# Design review: a nanobody against an ASCH domain-containing protein

Target, an ASCH domain-containing protein: MLTEKPIIEREKPPKRLRFADPLPELVLSGEKNATWRIDDDKNLQIGDILSLQRMDDTEFGRAEVTGIKDTKFGELTEEDKIGHEKFLSDDDMLRTYSDYYNRAVFLDTSLKIVRFELK

Starting nanobody binder (both chains are numbered sequentially, with no antibody scheme): QVQLVESGGGLVQPGGSLRLSCAASGSISNLASMGWYRQAPGEQRESVASMLGSTFIWYADSVKGRFTISRDNAKNTVALQMNSLKPEDTAVYYCHAVQSEGSDFILYWGQGTQVTVSS

Backbone model:
């Protein structure tokens, strides 16, 4: 098969994910190892290396993507919620994500569950 | 576009209490995270307490059980109730907020308010 690597590009830079306070602390403690993303503009895939960053762009860790699942907020299962910060209710969850993404978020809004492991 | 103004600092004896307040004004919609940092002379600035959305609250281990963060959405304020103060809590305390704007985030800092715990 074709196995030739592009000559010009050696190693792809890590894909950057930024986390609002206090999420970096939860990641570093091991309590958080999943992030739910709306409109993944980085095309995250299993095996991708992540640069985990605070909102001031300082890196607090590196990780590898270990799992990807597309779903909707209203279809999240208990398994999907493992390793993610918990919400008091669906209304609380939707409001939090609406503020985080500056857009309306509903139970039928699509999201990508990205699981990762610190390196 | 967002201004953060802290108040409530001062001099207090060990074991005493202070309540810090931070008023946000300007274009204050879509504040994803709000919280408090502190910096003692010669030290790095550290996160003390923060709120993501309206319900997820985090505290640094050094202040758990003594400090309580709260938010008054009607007045666009966030407060830090500091009880059982220790000399180690002496620092300049800064209000911090993260605002969503499109696919970017904007960070805001207050000017800081001095807290001194000394007999």
């Amino acid at each position: 098969m074709l196995t030739e690597k592009p000559i010009i590009e050696r190693e792809k830079p890590p894909k950057r994910l930024r986390f609002a306070d206090p999420l970096p602390e939860l990641v570093l403690s091991g309590e958080k190892n999943a992030t739910w993303r709306i409109d993944d503009d980085k095309n995250l895939q299993i095996g991708d290396i992540l640069s985990l960053q605070r909102m001031d762009d300082t890196e607090f860790g590196r990780a590898e993507v270990t799992g990807i699942k597309d779903t909707k907020f209203g279809e999240l299962t208990e398994e999907d919620k493992i390793g993610h910060e918990k919400f008091l209710s669906d209304d609380d969850m939707l409001r939090t994500y609406s503020d985080y993404y500056n857009r309306a978020v509903f139970l039928d809004t699509s999201l990508k569950i990205v699981r990762f492991e610190l390196k | 576009q967002v201004q953060l103004v802290e108040s409530g600092g001062g001099l207090v004896q060990p074991g005493g209490s202070l309540r810090l307040s931070c008023a946000a004004s300007g274009s204050i919609s879509n504040l994803a995270s709000m919280g408090w940092y502190r910096q003692a002379p010669g030290e790095q600035r550290e996160s003390v307490a923060s709120m993501l959305g309206s319900t997820f609250i985090w505290y640094a281990d050094s202040v758990k059980g003594r400090f309580t963060i709260s938010r008054d959405n009607a007045k666009n304020t966030v407060a830090l109730q500091m009880n059982s103060l220790k000399p180690e809590d002496t620092a300049v305390y800064y209000c911090h907020a993260v605002q969503s704007e499109g696919s970017d985030f904007i960070l805001y800092w207050g000017q800081g308010t001095q807290v001194t715990v000394s007999s």

Nothing here was measured: every structure and every effect on binding is a model's prediction.

## Trial 1: N30→G, S33→T and F56→I

In the binder's CDR1, N30 hydrogen-bonds to target N102 and S33 to the backbone of target D21. In CDR2, F56 lies against target P22, L26 and E85.

Together, the mutations are predicted to be strongly affinity-enhancing over the starting design, and all three are carried forward.

G30 gives up its hydrogen bond, while the backbone of binder S100 gains one to N102. T33 keeps the D21 bond and adds packing, and I56 trades L26 for target F87. Branched side chains may fit these spots more snugly, but no single mutation can take the credit.

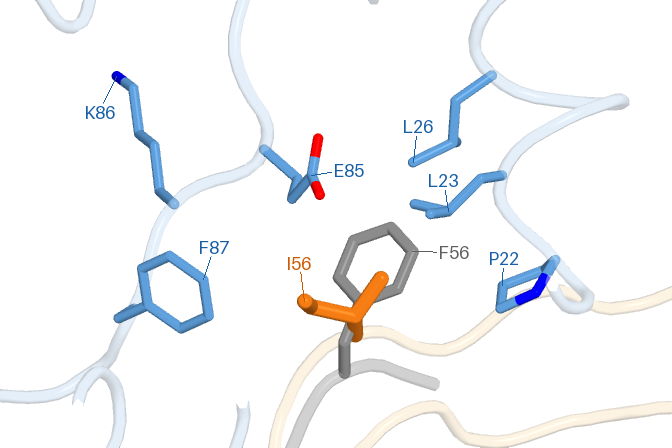
F56→I beside target P22, L26, E85 and F87, with the old side chain gray, the new one orange and target residues blue. Throughout, dashed lines are the polar contacts of just the one model drawn; the description keeps to bonds found in a majority of the models.

## Trial 2: G30→Q

Binder G30 only grazes target D99 and N102. With glutamine here, binding is expected to decrease relative to the best design so far, so glycine stays.

Q30 hydrogen-bonds to N102, much as the original asparagine did, but the backbone bond from binder S100 to N102 disappears. The two may compete for this partner, with the flexible side chain the poorer choice.

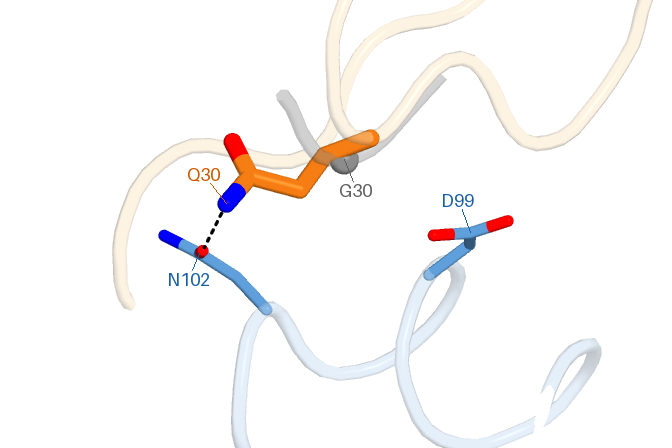
G30→Q with target D99 and N102.

## Trial 3: F105→W

Binder F105, in CDR3, rests on target M55 and Y100. The predicted interaction is essentially unaffected by tryptophan, and the mutation is not kept.

W105 touches the same residues. The site seems to accommodate the larger ring without offering it anything more.

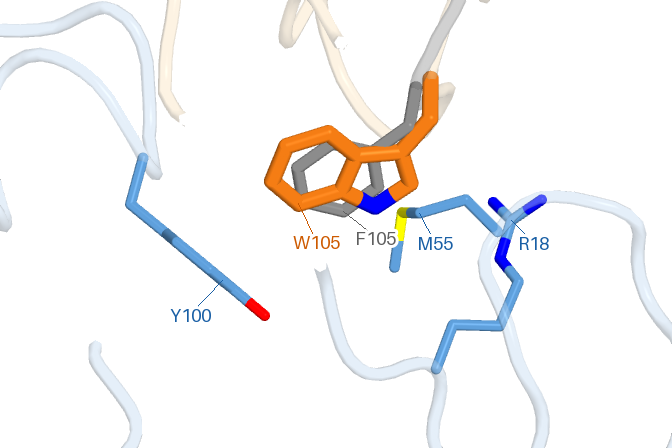
F105→W with target R18, M55 and Y100.

## Trial 4: D104→Y

Binder D104, in CDR3, forms a salt bridge with R18 on a target strand. The model places the tyrosine variant about level with the best design so far, and D104 remains.

Y104 has no persistent target contact. The salt bridge therefore appears to contribute little, as often happens when water competes for both charges.

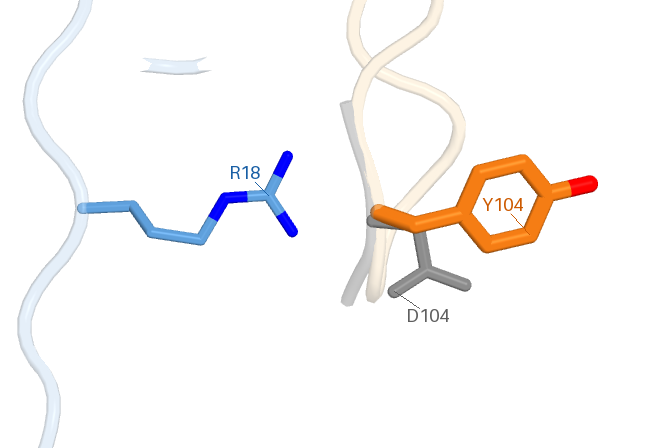
D104→Y with target R18.

## Trial 5: I56→L

Binder I56 sits against the target loop residues P22, E85 and F87. Leucine is predicted to be affinity-reducing and is not adopted.

L56 loses F87 and reaches L26 on a target helix, while binder S54 gains a hydrogen bond to target D92. The two isomers are equally large and similarly hydrophobic, so shape probably decides: isoleucine branches closer to the backbone.

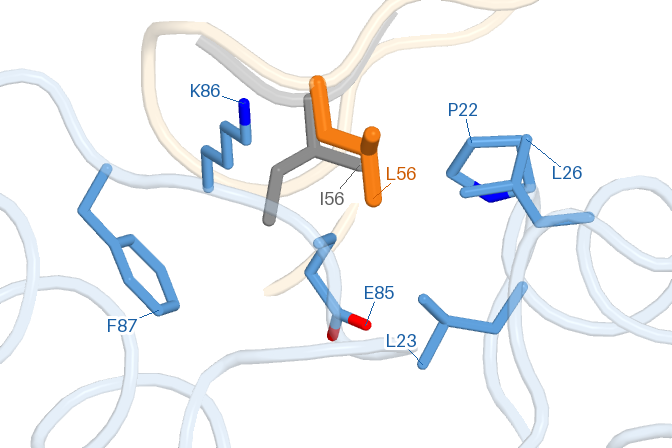
I56→L among target P22, L26, E85 and F87.

## Trial 6: G53→M

Binder G53, in CDR2, makes only glancing contact with target T96. With methionine, binding is expected to fall far below that of the best design so far, and glycine is retained.

The model cannot place this variant reliably, so there are no contacts to interpret. A side chain might crowd the target helix, or CDR2 might need glycine's backbone freedom.

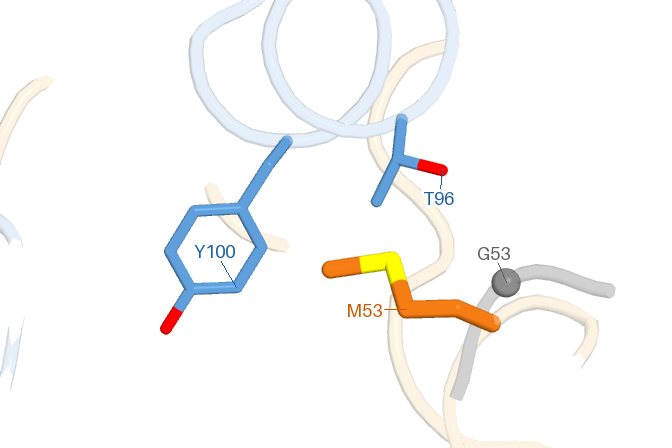
G53→M with target T96 and Y100.

## Trial 7: T55→S

Binder T55, in CDR2, touches target L88 and hydrogen-bonds to target D92. The predicted interaction benefits from serine, and this variant becomes the best design so far.

S55 keeps the D92 bond, adds one to the L88 backbone and lies against target F87. Removing the methyl group probably lets the hydroxyl settle where it can reach both polar partners.

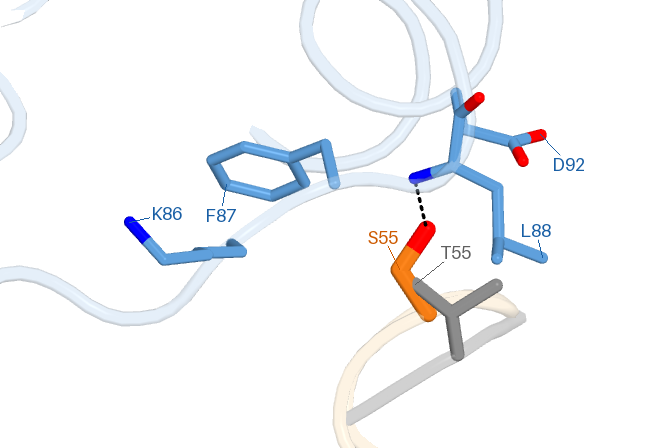
T55→S with target F87, L88 and D92.

## Trial 8: I56→W

With S55 beside it, binder I56 still contacts target P22, E85 and F87. Tryptophan is predicted to rank far below the best design so far and is dropped.

W56 spreads over target L26, E85, K86 and F87 and hydrogen-bonds to the K86 backbone, but leaves P22. Binder T33 loses its hold on target D21, and binder S55 its bond to target L88. The bulky ring appears to buy local contacts by displacing others.

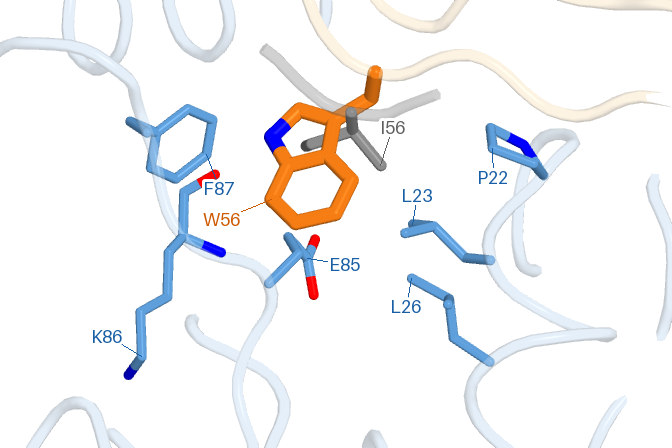
I56→W among target P22, L26, E85, K86 and F87.

## Trial 9: I56→L alongside S55

Leucine again replaces binder I56 at target P22, E85 and F87, now with serine at binder position 55. The prediction is affinity-reducing, so isoleucine stays.

L56 again swaps F87 for target L26. Binder S55 also loses F87 and its bond to the target L88 backbone, which suggests that the fit at position 56 helps position its neighbor.

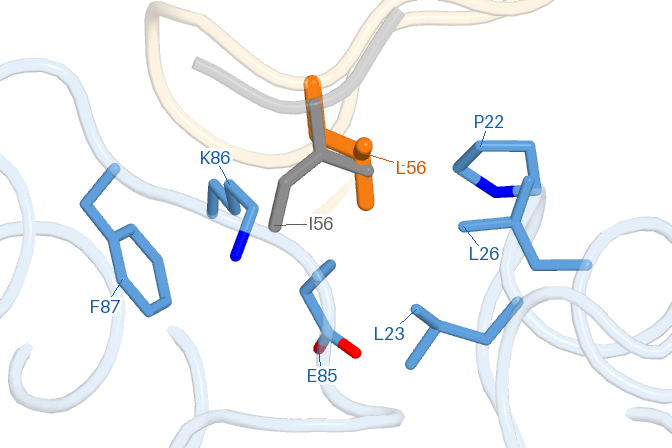
I56→L with target P22, L26, E85 and F87.

## Trial 10: I56→Y

Tyrosine puts an aromatic ring and a hydroxyl where binder I56 meets target P22, E85 and F87. Binding is expected to decrease sharply relative to the best design so far, and the mutation is discarded.

Y56 touches target P22, L26 and E85, as the original phenylalanine did. Binder S55 loses F87 and its bond to the target L88 backbone, and new packing of binder S50 on target D21 and P22 does not compensate. The ring probably fits this site too poorly to preserve the arrangement around it.

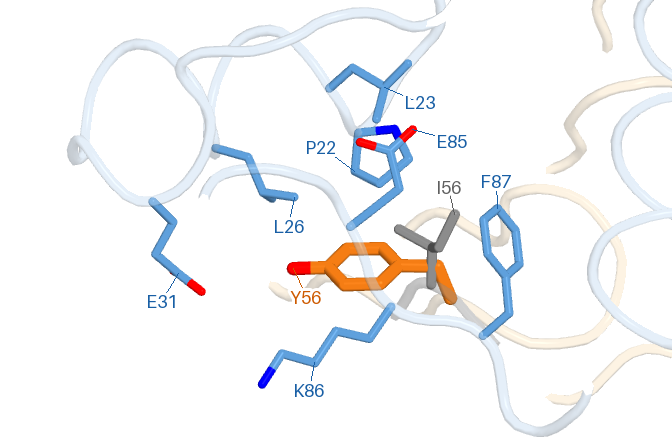
I56→Y among target P22, L26, E85 and F87.

## Trial 11: L31→D, S50→R and S55→I

Binder L31 (CDR1) brushes target D99, and binder S50 (CDR2) brushes target D21 and P22. Binder S55 touches target F87 and hydrogen-bonds to L88 and D92.

The predicted interaction suffers greatly, and none of the three is kept.

The nanobody adopts a different pose. R50 forms a salt bridge with D99 but sits near the like charge of target R95, D31 only skims target N102, and I55 has no lasting contact. Losing the hydroxyl and adding a long, charged side chain are both plausible causes that this trial cannot separate.

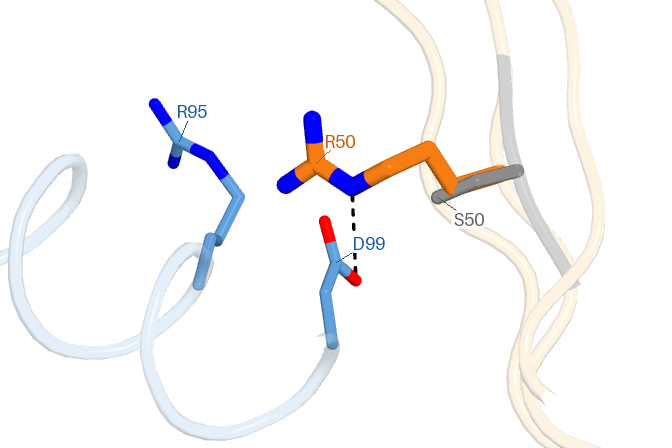
S50→R with target R95 and D99, the old binder laid onto the new pose.

## Trial 12: S29→R

Binder S29, in CDR1, lies just within reach of target N102. The model puts the arginine variant roughly level with the best design so far, so serine remains.

R29 packs against N102 and hydrogen-bonds to it. Any gain may be offset by the cost of ordering a long side chain and stripping away its water.

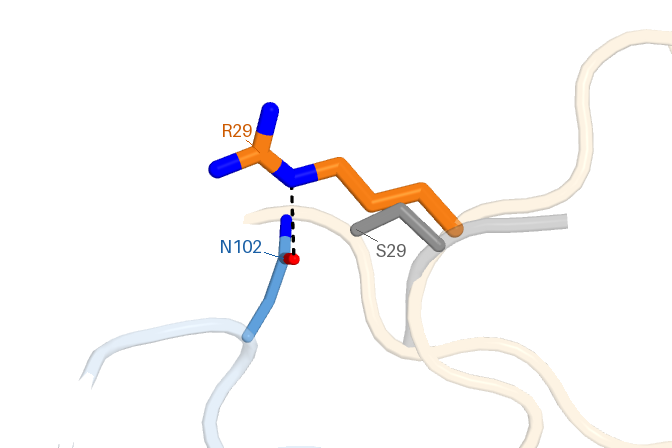
S29→R with target N102.

## Trial 13: I56→E

Glutamate brings a negative charge to where binder I56 contacts target P22, E85 and F87. The mutation is predicted to be strongly affinity-reducing and is not carried forward.

E56 hydrogen-bonds to the target K86 backbone and stays against E85, but leaves P22 and F87. Binder S55 shifts its backbone partner from target L88 to K86. Lost hydrophobic packing and a carboxylate beside acidic E85 probably both count against it.

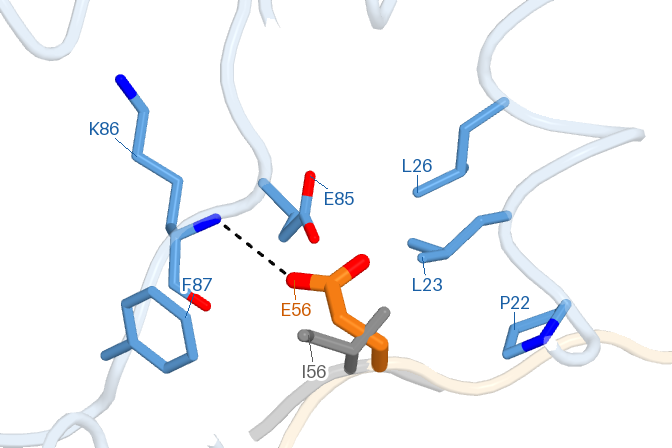
I56→E among target P22, E85, K86 and F87.

## Trial 14: T33→Y

Binder T33 nestles against target D21 and hydrogen-bonds to its backbone. With tyrosine, binding is expected to drop well below that of the best design so far, and threonine is retained.

Y33 still touches D21 but loses the bond. Tyrosine's hydroxyl is probably too far from the main chain to do the job that serine and threonine both manage.

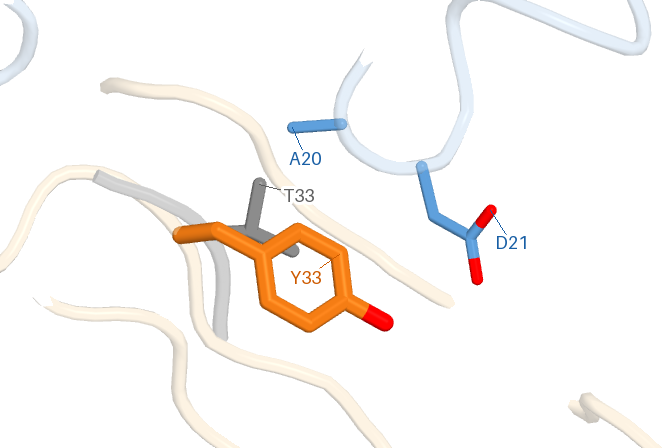
T33→Y with target A20 and D21.

## Trial 15: L52→Y, S103→L and L107→Y

Binder L52, in CDR2, contacts the target helix residues L23, T96 and Y100. In CDR3, the S103 backbone hydrogen-bonds to target R18, and L107 rests on target M55 and D56.

The predicted interaction suffers badly, and the set is dropped.

The old contacts all survive. Y52 also reaches target A20, and Y107 bonds to the D56 backbone. The contacts do not explain the loss, and no one mutation can be blamed.

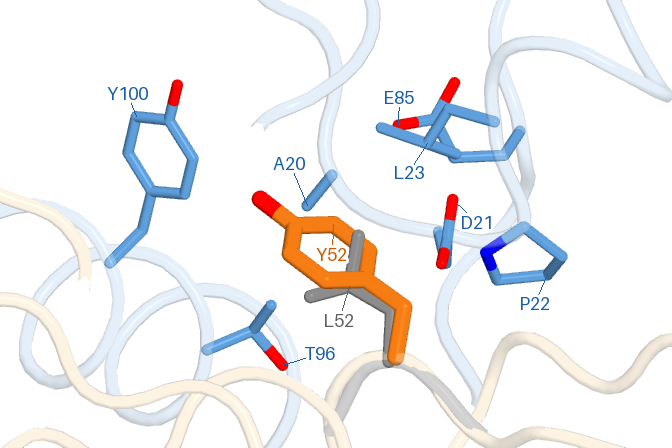
L52→Y with target A20, L23, T96 and Y100.

## Trial 16: S100→H, F105→P and L107→K

In CDR3, binder S100 hydrogen-bonds to the target Y100 backbone and, through its own backbone, to target N102. Binder F105 covers target M55 and Y100, and binder L107 covers M55 and D56.

The combination is predicted to rank far below the best design so far and is not adopted.

H100 loses both bonds, P105 keeps only M55, and K107 hardly reaches D56. Binder L52 also lets go of target Y100. This broad loss around M55 and Y100 probably explains the result, though each mutation's share is unknown.

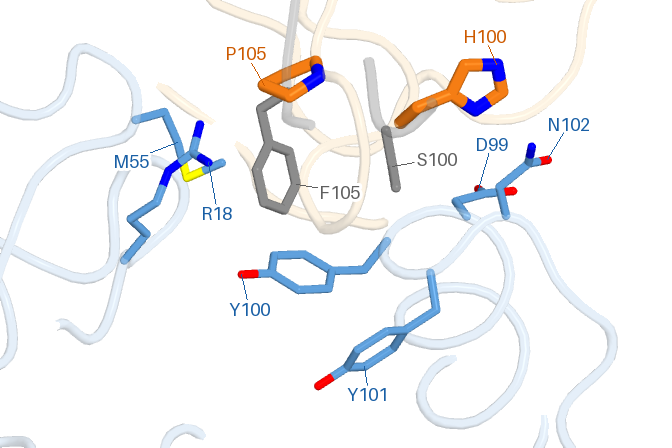
S100→H and F105→P with target M55, D99, Y100 and N102.

## Trial 17: F105→L

Leucine replaces the ring of binder F105 against target M55 and Y100. The mutation is predicted to be affinity-enhancing and joins the best design so far.

L105 keeps both contacts, and its backbone takes over the bond to target R18 from binder S103. Binder Y37, V98 and S100 gain packing with target D21, A20 and Y101, respectively. Since tryptophan brought no gain, a smaller hydrophobic side chain may let CDR3 settle closer.

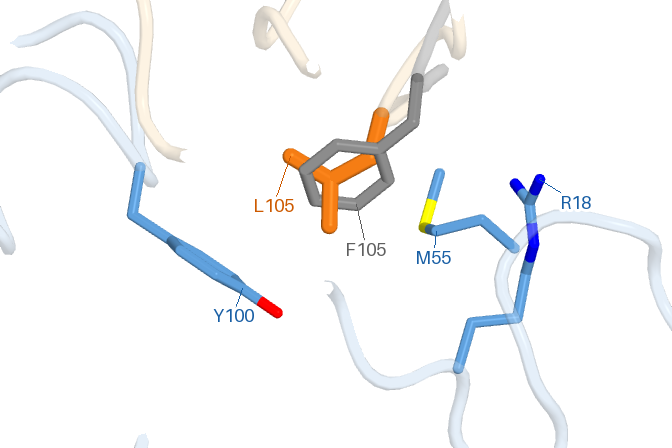
F105→L with target R18, M55 and Y100.

## Trial 18: S55→H

Binder S55 lies against target F87 and L88 and hydrogen-bonds to the L88 backbone and D92. With histidine, binding is expected to decrease greatly relative to the best design so far, so serine stays.

H55 keeps the D92 bond and adds packing there, but bonds to the target K86 backbone instead of L88. As with threonine, the larger side chain misses the L88 bond, suggesting a site sized for serine.

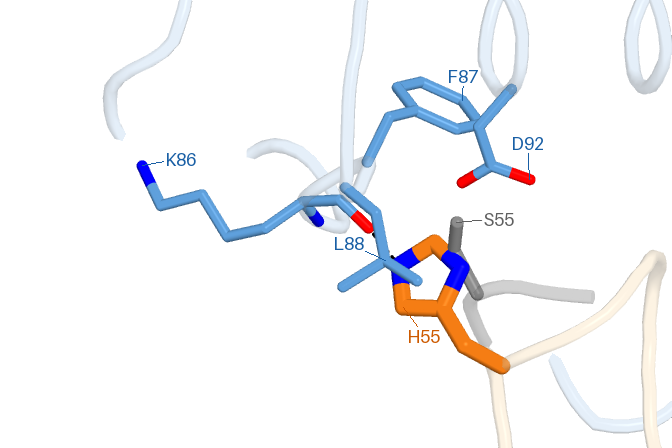
S55→H with target K86, F87, L88 and D92.

## The resulting design

The best design overall comes from trial 17 and carries N30→G, S33→T, T55→S, F56→I and F105→L. It is predicted to bind far better than the starting nanobody, with a confidently modelled interface.

Final sequence: QVQLVESGGGLVQPGGSLRLSCAASGSISGLATMGWYRQAPGEQRESVASMLGSSIIWYADSVKGRFTISRDNAKNTVALQMNSLKPEDTAVYYCHAVQSEGSDLILYWGQGTQVTVSS

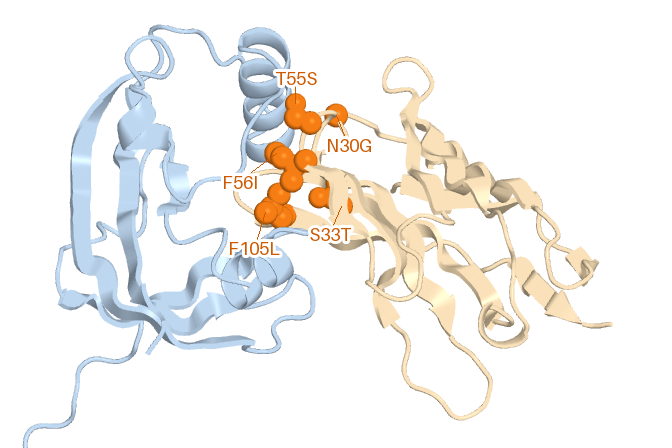
The whole final complex, with the target pale blue, the binder pale orange and side chains that differ from the start as orange spheres.

## What this target wants from a binder

The predictions favor compact side chains that fit closely. At target P22, E85 and F87, they favor isoleucine at binder position 56 over leucine, and much more so over tryptophan, tyrosine or glutamate. Small hydroxyl-bearing residues suit two polar sites: binder S55 at the target L88 backbone and D92, and binder T33 at the D21 backbone.

Around target M55 and Y100, the predictions favor hydrophobic cover, with leucine preferred to an aromatic ring at binder position 105. Binder A32, L52, V98 and L107 complete that cover, and S100 bonds to the Y100 backbone. Binder Y37 and H96 hydrogen-bond to target D21, and binder W58 rests on target P22 and E25. None of these supporting positions was varied alone.

The predictions argue against bulk at binder positions 33, 53, 55 and 56, and prefer glycine to glutamine at 30. Side-chain bonds to target N102 or R18 appear to add little, and extra contacts are a poor guide, especially when they displace existing backbone hydrogen bonds.